The target was a beta-lactamase-inhibitor-like PepSY-like domain-containing protein from unclassified Bacteroides.

Target sequence: MNNFFHKLVKGNSITPPVKVQDALRENFMPLNIEWFIRDHFYEAVFYVEQREYLARFEPDGNMVDFRINLPLDALPERIKKSALSKGEIMNTVEIHAGEAVSYEIIYRNKKFQRFITIFNQDGSEALGKPL

Starting nanobody, numbered sequentially: QVQLVESGGGLVQAGGTLKLSCAASGSIPIFLRKAWYRQAPGKQRELVASINANGNTKYADSVKGRFTISKDNAENTLYLRMNSLKPEDTAVYYCKAVGIILSDAIEYWGQGTQVTVSS

In silico complex, binder last:
């Protein structure tokens, strides 16, 4: 299984309030759940149908966003073409925030310098920066 | 780099209405939470209202029912509509936006806009 989000989280796992745990299960059928706190959010890292997810919740159980670590071939073709034009793709994440969908791509150039780019759903670039 | 710029402040009589705006520009990440804070002279900066990426809102008790936070994602703009203003609402109002990129938390603050409510 992919463990991209698991490698990004820091600290020991925690147990969030029951309301937050219930909110996760109301939105997903999660496996192997691990919980973390980051900047006043509860973050769950888990799996659905062998894909790694990260979901963020307010302490009251309101979901903020969720993210899916995708293989390159699961990207929409418009996004895949834009991503491949950047360089060698190291990781691809689909981001859901409200009704908005976007894609976070890590790539590296021929000098092995790593970058992160966020594409809007239409394929336009919202953010790009070195890592 | 992200810049947050507030506008819409000014002098208004008690009972009046103002609408504050906060425009984001530059290389804009996915913001997980946006908020308005205010600071009156000699007081600590306090949360007024927040809205998360999914649209859920929260308000300080002192402004509930009078203030409304909203956002326009297409224009990258955050709003605060302030009705039934009171002299105690006099403060500099600040826009804040929070994102997380990979494992790094990123906070952005605006420069502030003055709101003065006269009796």
């Amino acid at each position: 299984m992919n463990n991209f989000f698991h490698k990004l989280v820091k600290g020991n796992s925690i147990t969030p309030p029951v309301k937050v745990q219930d909110a996760l299960r109301e939105n997903f059928m999660p496996l192997n759940i691990e919980w973390f706190i980051r900047d006043h959010f509860y973050e769950a890292v888990f799996y659905v149908e062998q894909r790694e997810y990260l979901a963020r919740f307010e302490p009251d159980g309101n979901m903020v966003d969720f993210r899916i670590n995708l293989p390159l071939d699961a990207l929409p073709e418009r996004i895949k073409k834009s991503a491949l034009s950047k360089g060698e793709i190291m990781n691809t994440v689909e981001i859901h925030a409200g009704e908005a969908v976007s894609y976070e791509i890590i790539y590296r150039n021929k000098k092995f310098q790593r970058f992160i780019t966020i594409f809007n759903q239409d394929g336009s670039e919202a953010l790009g920066k070195p890592l | 780099q992200v810049q947050l710029v507030e506008s819409g402040g000014g002098l208004v009589q008690a009972g009046g209405t103002l609408k504050l705006s906060c425009a984001a520009s530059g290389s804009i990440p996915i913001f997980l939470r946006k908020a308005w804070y205010r600071q009156a002279p000699g007081k600590q900066r306090e949360l007024v209202a927040s809205i998360n990426a999914n649209g859920n809102t929260k308000y300080a008790d002192s402004v509930k029912g009078r203030f409304t936070i909203s956002k326009d994602n297409a224009e990258n703009t955050l709003y605060l509509r302030m009705n039934s203003l009171k002299p105690e609402d006099t403060a500099v109002y600040y826009c804040k936006a929070v994102g997380i990129i990979l494992s790094d938390a990123i906070e952005y603050w605006g420069q502030g806009t003055q709101v003065t409510v006269s009796s």

All structures were modeled, and every binding effect is a prediction rather than a measurement.

Step 1 combined P29L+A53R. In the nanobody, Pro29 (CDR1) rested against target Leu127, and Ala53 (CDR2) grazed target Val64, Ala97 and Gly98. The variant was predicted to bind much less strongly and was discarded. It could not be placed reliably on the target. Arginine may have been too large for the site, but the loss of proline could also have been responsible.

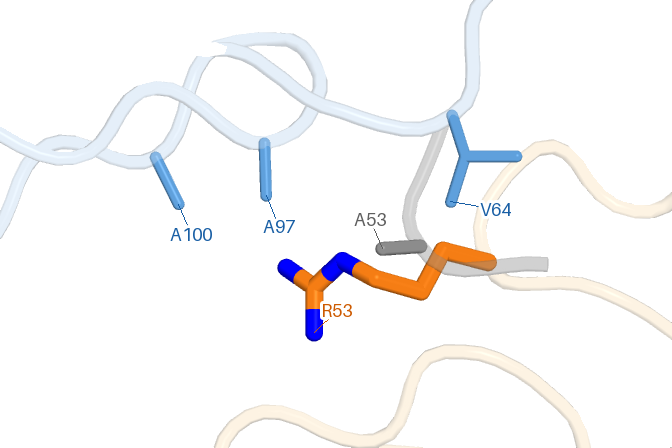
A53R beside target Val64, Ala97 and Ala100, with the old side chain gray, the new one orange and target residues blue. Each close-up shows one of several predicted models, with close polar atoms joined by dashes; the discussion ignores those that don't recur across predictions.

Step 2 made L32I in CDR1, where leucine contacted target Phe41, Arg56 and Val64. Our model suggested that it hindered recognition, so leucine stayed. Isoleucine kept Phe41 and Val64 but exchanged Arg56 for Asp65, perhaps setting a nonpolar branch against a carboxylate it could not hydrogen-bond.

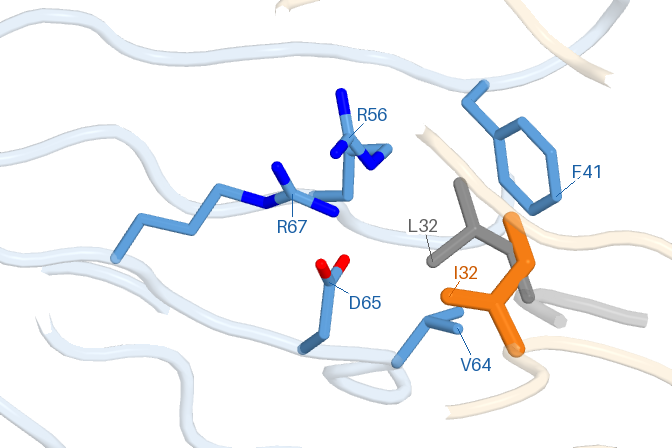
L32I with target Phe41, Arg56, Val64 and Asp65.

Step 3 paired L32G+S103L, replacing the same leucine and a CDR3 serine whose backbone hydrogen-bonded to target Arg38. If tested, the pair would be expected to fall far behind the baseline, and it was dropped. Gly32 made no lasting contact, and the nanobody shifted, with Leu103 against target Leu8, Arg38, Leu54 and Arg67. Removing the side chain at 32 may have cost support near target Phe41 and Val64.

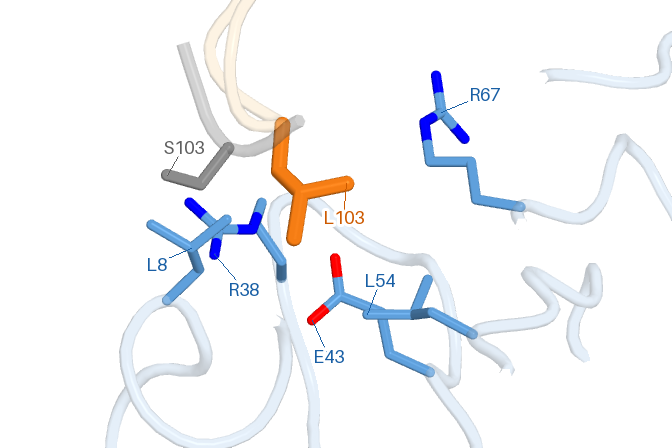
S103L near target Leu8, Arg38, Leu54 and Arg67, with the old binder superimposed on the new pose.

Step 4 introduced N52Y in CDR2, where asparagine lay against target Val64. The variant was predicted to bind far more weakly and was not kept. The model gave no dependable complex, leaving no contacts to explain the result, although the ring may have lacked room in this arrangement of the loops.

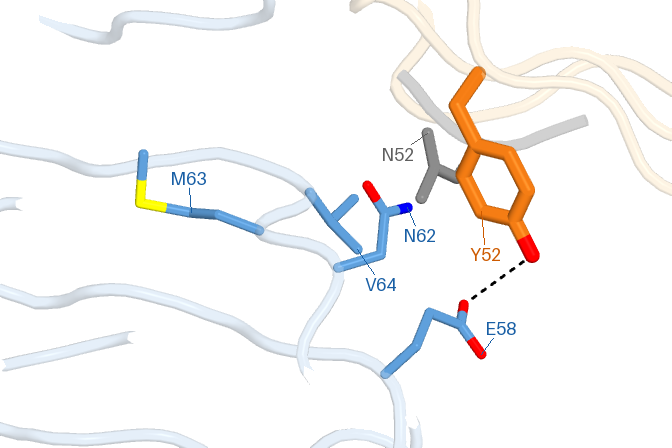
N52Y with target Glu58, Asn62, Met63 and Val64.

Step 5 tried I28L+S103W. Ile28 (CDR1) brushed target Ala126 and Leu127, and Ser103 made its backbone bond to target Arg38. The model suggested greatly impaired recognition, and the baseline stood. Leu28 remained peripheral, while Trp103 kept the bond and reached target Leu8. Nanobody Ile100 lost contact with target Arg38, possibly through crowding by the indole, though neither replacement was isolated.

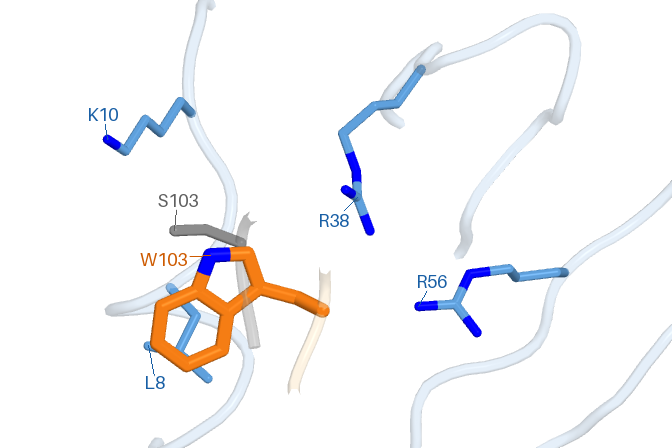
S103W with target Leu8, Lys10, Arg38 and Arg56.

Step 6 made L102E in CDR3, where leucine sat among target Leu8, Ile116 and Leu131. The variant was predicted to trail the baseline by a wide margin and was rejected. No trustworthy binding mode emerged. Burying a carboxylate among nonpolar side chains, near target Glu104, was probably costly.

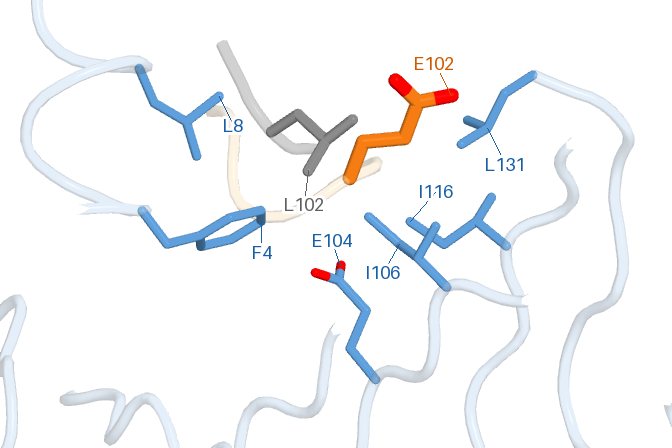
L102E with target Leu8, Glu104, Ile116 and Leu131.

Step 7 combined L32Q+A105T. Leu32 contacted target Phe41, Arg56 and Val64, and Ala105 (CDR3) only skimmed target Asp39. The variant was predicted to bind more strongly and became the baseline. Gln32 kept Phe41 and Val64 and hydrogen-bonded to target Asp65, while Thr105 met Asp39 with a hydrogen bond of its own. Each supplied an uncharged donor to an acidic residue, so either or both could have contributed.

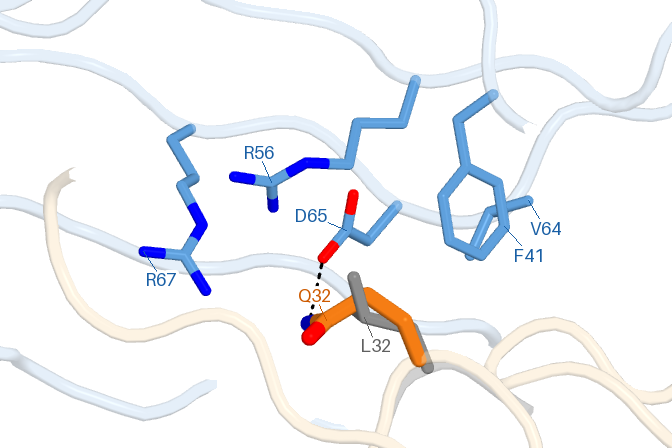
L32Q with target Phe41, Val64, Asp65 and Arg67.

Step 8 shortened two side chains with I30V+I100V. Ile30 (CDR1) now touched target Ile95, and Ile100 (CDR3) lay against target Arg38, Phe41 and Arg56. Our model suggested that recognition suffered greatly, and both isoleucines were retained. Val30 contacted target Ala100 instead, and Val100 kept Arg56 and gained Arg67 but lost Arg38 and Phe41. The shorter side chains may have filled their sites less completely.

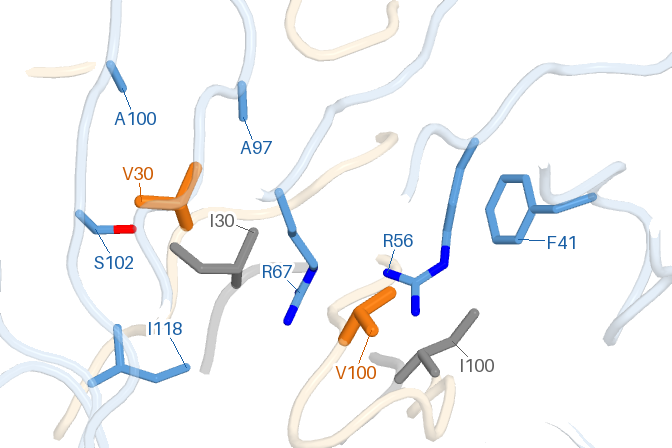
I100V and I30V with target Phe41, Arg56, Arg67 and Ala100.

Step 9 tried N52Y+T105R. Asn52 still contacted target Val64, and Thr105 hydrogen-bonded to target Asp39. If tested, the pair would be expected to finish far behind the baseline, and it was set aside. The complex could not be modeled with confidence. Since N52Y alone had done the same in step 4, little could be inferred about Arg105.

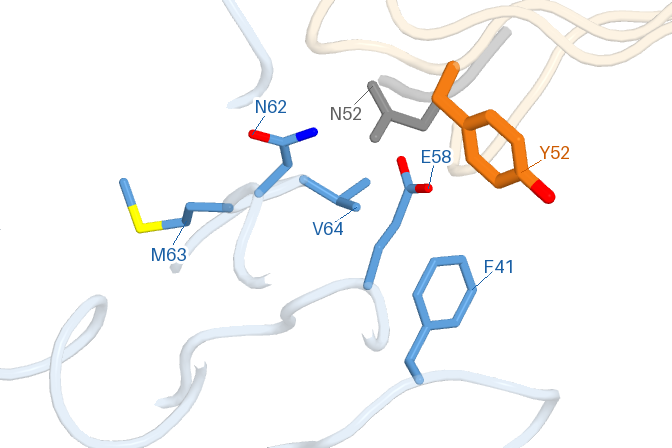
N52Y with target Phe41, Glu58, Asn62 and Val64.

Step 10 paired I28V+S103R. Ile28 lay loosely beside target Ala126 and Leu127, and Ser103 bonded to target Arg38 through its backbone. The variant was expected to bind more tightly, and both replacements were carried forward. The Val28 backbone hydrogen-bonded to target Asn120. Arg103 kept the Arg38 bond, lay along target Leu8 and Val9, hydrogen-bonded to the Leu8 backbone and formed a salt bridge with target Glu43. Its long chain and charged tip plausibly suited this mixed surface despite the like charge of Arg38, although its contribution was not isolated. Meanwhile, nanobody Asn52 drew away from target Val64.

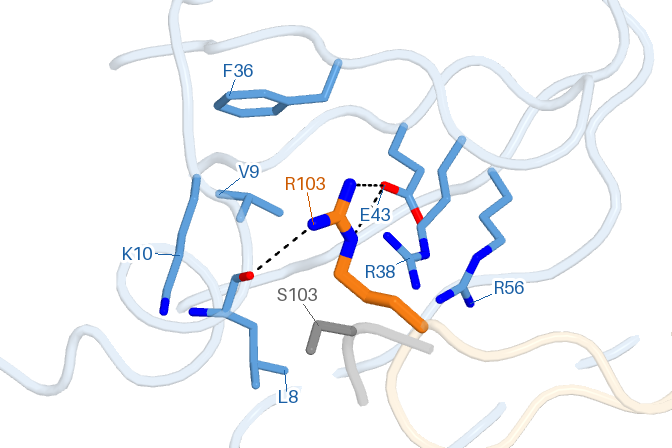
S103R with target Leu8, Val9, Arg38 and Glu43.

Step 11 made L102F. The leucine now contacted target Phe4, Leu8 and Ile116, and its backbone hydrogen-bonded to target Arg56, Arg67 and Glu104. The model suggested much poorer recognition, so leucine remained. Phenylalanine additionally reached target Ile106 and Leu131, but the backbone bonds to the arginines disappeared. Together with L102E, this implied a pocket selective for size as well as nonpolar character.

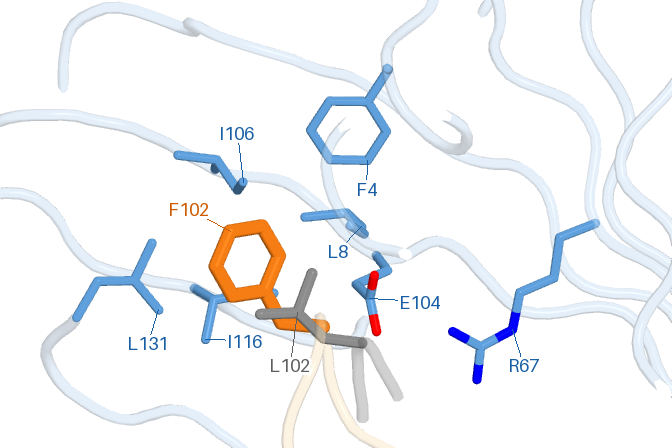
L102F with target Phe4, Leu8, Arg67, Ile106, Ile116 and Leu131.

Step 12 introduced P29A, where proline now rested on target Ala126. The variant was predicted to place behind the baseline and was not adopted. Alanine held no consistent contact, and nanobody Ile101 lost target Ile118 and Lys129. The proline ring probably supplied both contact surface and a restraint on CDR1.

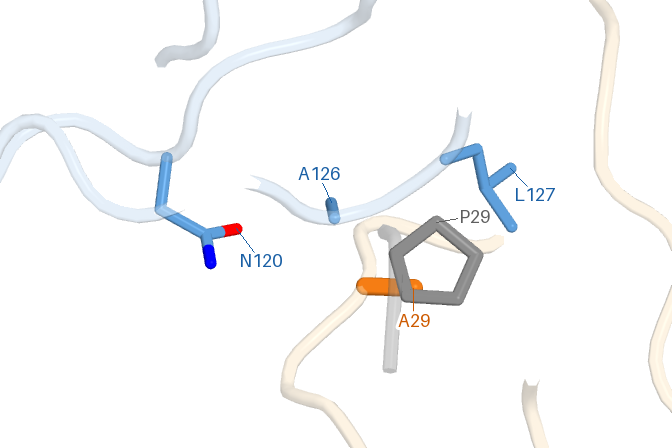
P29A with target Asn120, Ala126 and Leu127.

Step 13 combined I100D+R103L. Ile100 contacted target Phe41 and Arg56 and made a backbone bond to target Arg67, while Arg103 bridged to target Glu43 and bonded to the Leu8 backbone. The variant was predicted to bind much less strongly and was discarded. Asp100 formed salt bridges with Arg56 and Arg67 but left Phe41. Leu103 touched target Leu8, Leu54 and Arg67, without arginine's polar side-chain interactions. The new ion pairs apparently did not repay these losses.

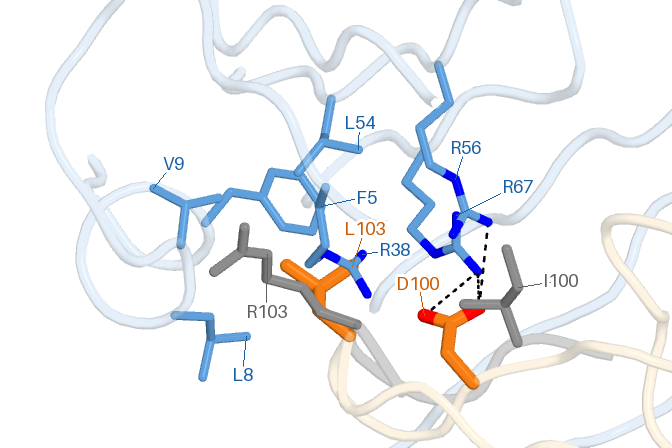
R103L and I100D with target Leu8, Arg38, Leu54, Arg56 and Arg67.

Step 14 tried R33K+R103L. Arg33 (CDR1) lay against target Phe41 and formed a salt bridge with target Glu58, and Arg103 paired with target Glu43. Our model suggested weakened recognition, and both arginines stayed. Lys33 scarcely reached Glu58, and Leu103 again lacked the Glu43 bridge, so either loss could have mattered. The smaller decline than in step 13 hinted that Asp100 had carried a cost of its own.

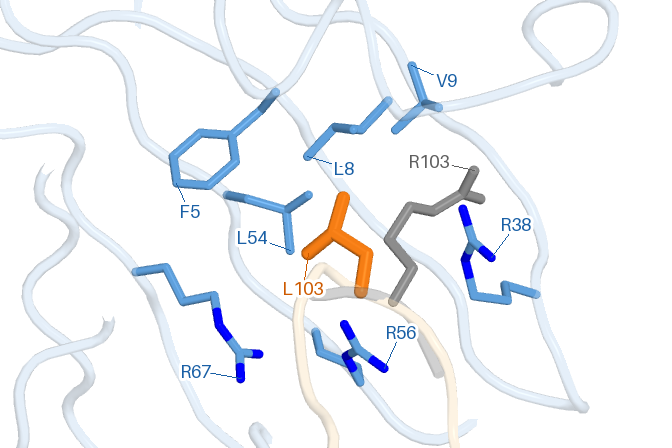
R103L with target Leu8, Val9, Arg38, Leu54 and Arg67.

Step 15 made N52Y on the current baseline, where Asn52 only grazed target Glu58, Asn62, Met63 and Val64. If tested, the variant would be expected to come out ahead, and it became the baseline. Tyr52 lay against Glu58 and hydrogen-bonded to it, while nanobody Asn54 and Asn56 gained bonds to target Asn62. The contrast with steps 4 and 9 suggested a dependence on context: with position 52 no longer against Val64 after step 10, there may have been room for the ring.

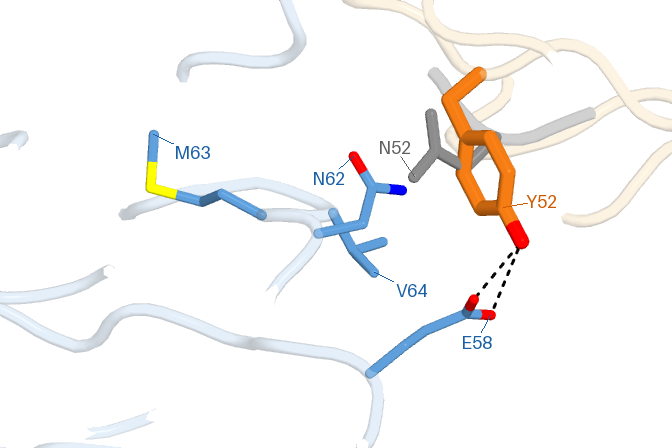
N52Y with target Glu58, Asn62, Met63 and Val64.

Step 16 made Y52R, replacing the tyrosine that bonded to target Glu58. The variant was expected to bind less strongly, and tyrosine was kept. Arginine formed a salt bridge with Glu58, but nanobody Asn54 lost its bond to the backbone of target Met63. In this setting the rigid ring may have positioned CDR2 better than a flexible, charged chain.

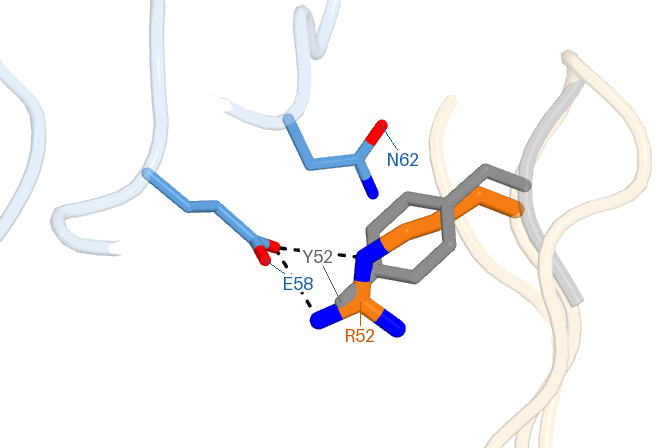
Y52R with target Glu58 and Asn62.

Step 17 paired S27V+Q32K in CDR1. Ser27 touched target Ala126, and Gln32 contacted target Val64 and hydrogen-bonded to target Asp65. The model suggested severely hindered recognition, and the pair was dropped. Val27 kept the Ala126 contact. Lys32 stayed against Val64 and Asp65 but lost the hydrogen bond and brought a positive charge close to target Arg67, making it the likelier cause.

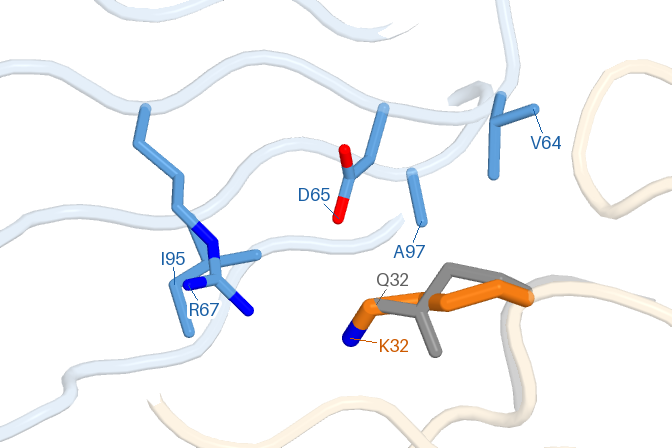
Q32K with target Val64, Asp65 and Arg67.

Step 18 combined I100E+I101L in CDR3. Ile100 engaged target Phe41, Arg56 and Arg67, and Ile101 lay across target Ile116, Ile118, Leu127, Gly128 and Lys129. The variant was predicted to fall far behind the baseline and was rejected. Leu101 kept the same partners. Glu100 formed salt bridges with target Arg38, Arg56 and Arg67, but left Phe41 and approached the like-charged target Asp65, from which nanobody Gln32 detached. As with aspartate, complementary charge seemed a poor substitute for nonpolar contact.

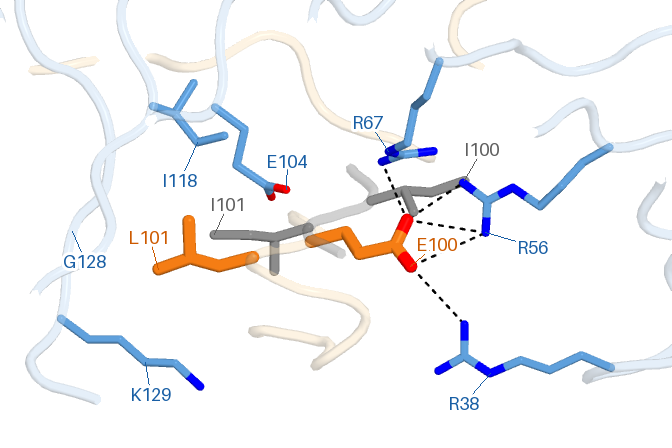
I101L and I100E with target Arg38, Arg56, Arg67, Ile118 and Lys129.

The best design was that of step 15, carrying I28V+L32Q+N52Y+S103R+A105T. It was predicted to bind far better than the starting nanobody, with a confidently modeled interface.

Final sequence: QVQLVESGGGLVQAGGTLKLSCAASGSVPIFQRKAWYRQAPGKQRELVASIYANGNTKYADSVKGRFTISKDNAENTLYLRMNSLKPEDTAVYYCKAVGIILRDTIEYWGQGTQVTVSS

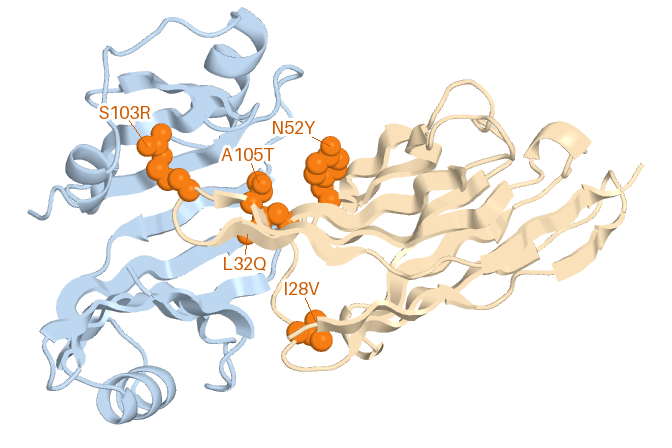
The final complex, with the target pale blue, the nanobody pale orange and side chains differing from the start shown as orange spheres.

The predictions favored a nonpolar core in CDR3: Ile100 against target Phe41 and Arg56, Ile101 over the target's Ile116, Ile118 and Leu127, and Leu102 between target Leu8 and Ile116, with its backbone free to hydrogen-bond. Around this core they favored polar groups matched to the target's acidic residues: Gln32 for Asp65, Tyr52 for Glu58 and Arg103 for Glu43, with Arg33 retained. Nanobody Lys58 also paired with target Glu58 and Asp60, and Asp104 with target Arg38 and Lys129, though neither position was varied. Pro29 was preferred beside target Ala126 and Leu127. Val28 and Thr105 entered only in pairs, and Thr105 ended against target Phe41 rather than Asp39, so their separate value remained uncertain.

The predictions disfavored a charge or an aromatic ring at 102, alanine at 29 and isoleucine at 32. In paired replacements they also disfavored acidic or shorter side chains at 100, glycine or lysine at 32, and leucine or tryptophan at 103. Salt bridges added at 52 or 100 at the expense of existing contacts were not favored, and tyrosine at 52 was favored only with the other retained replacements in place.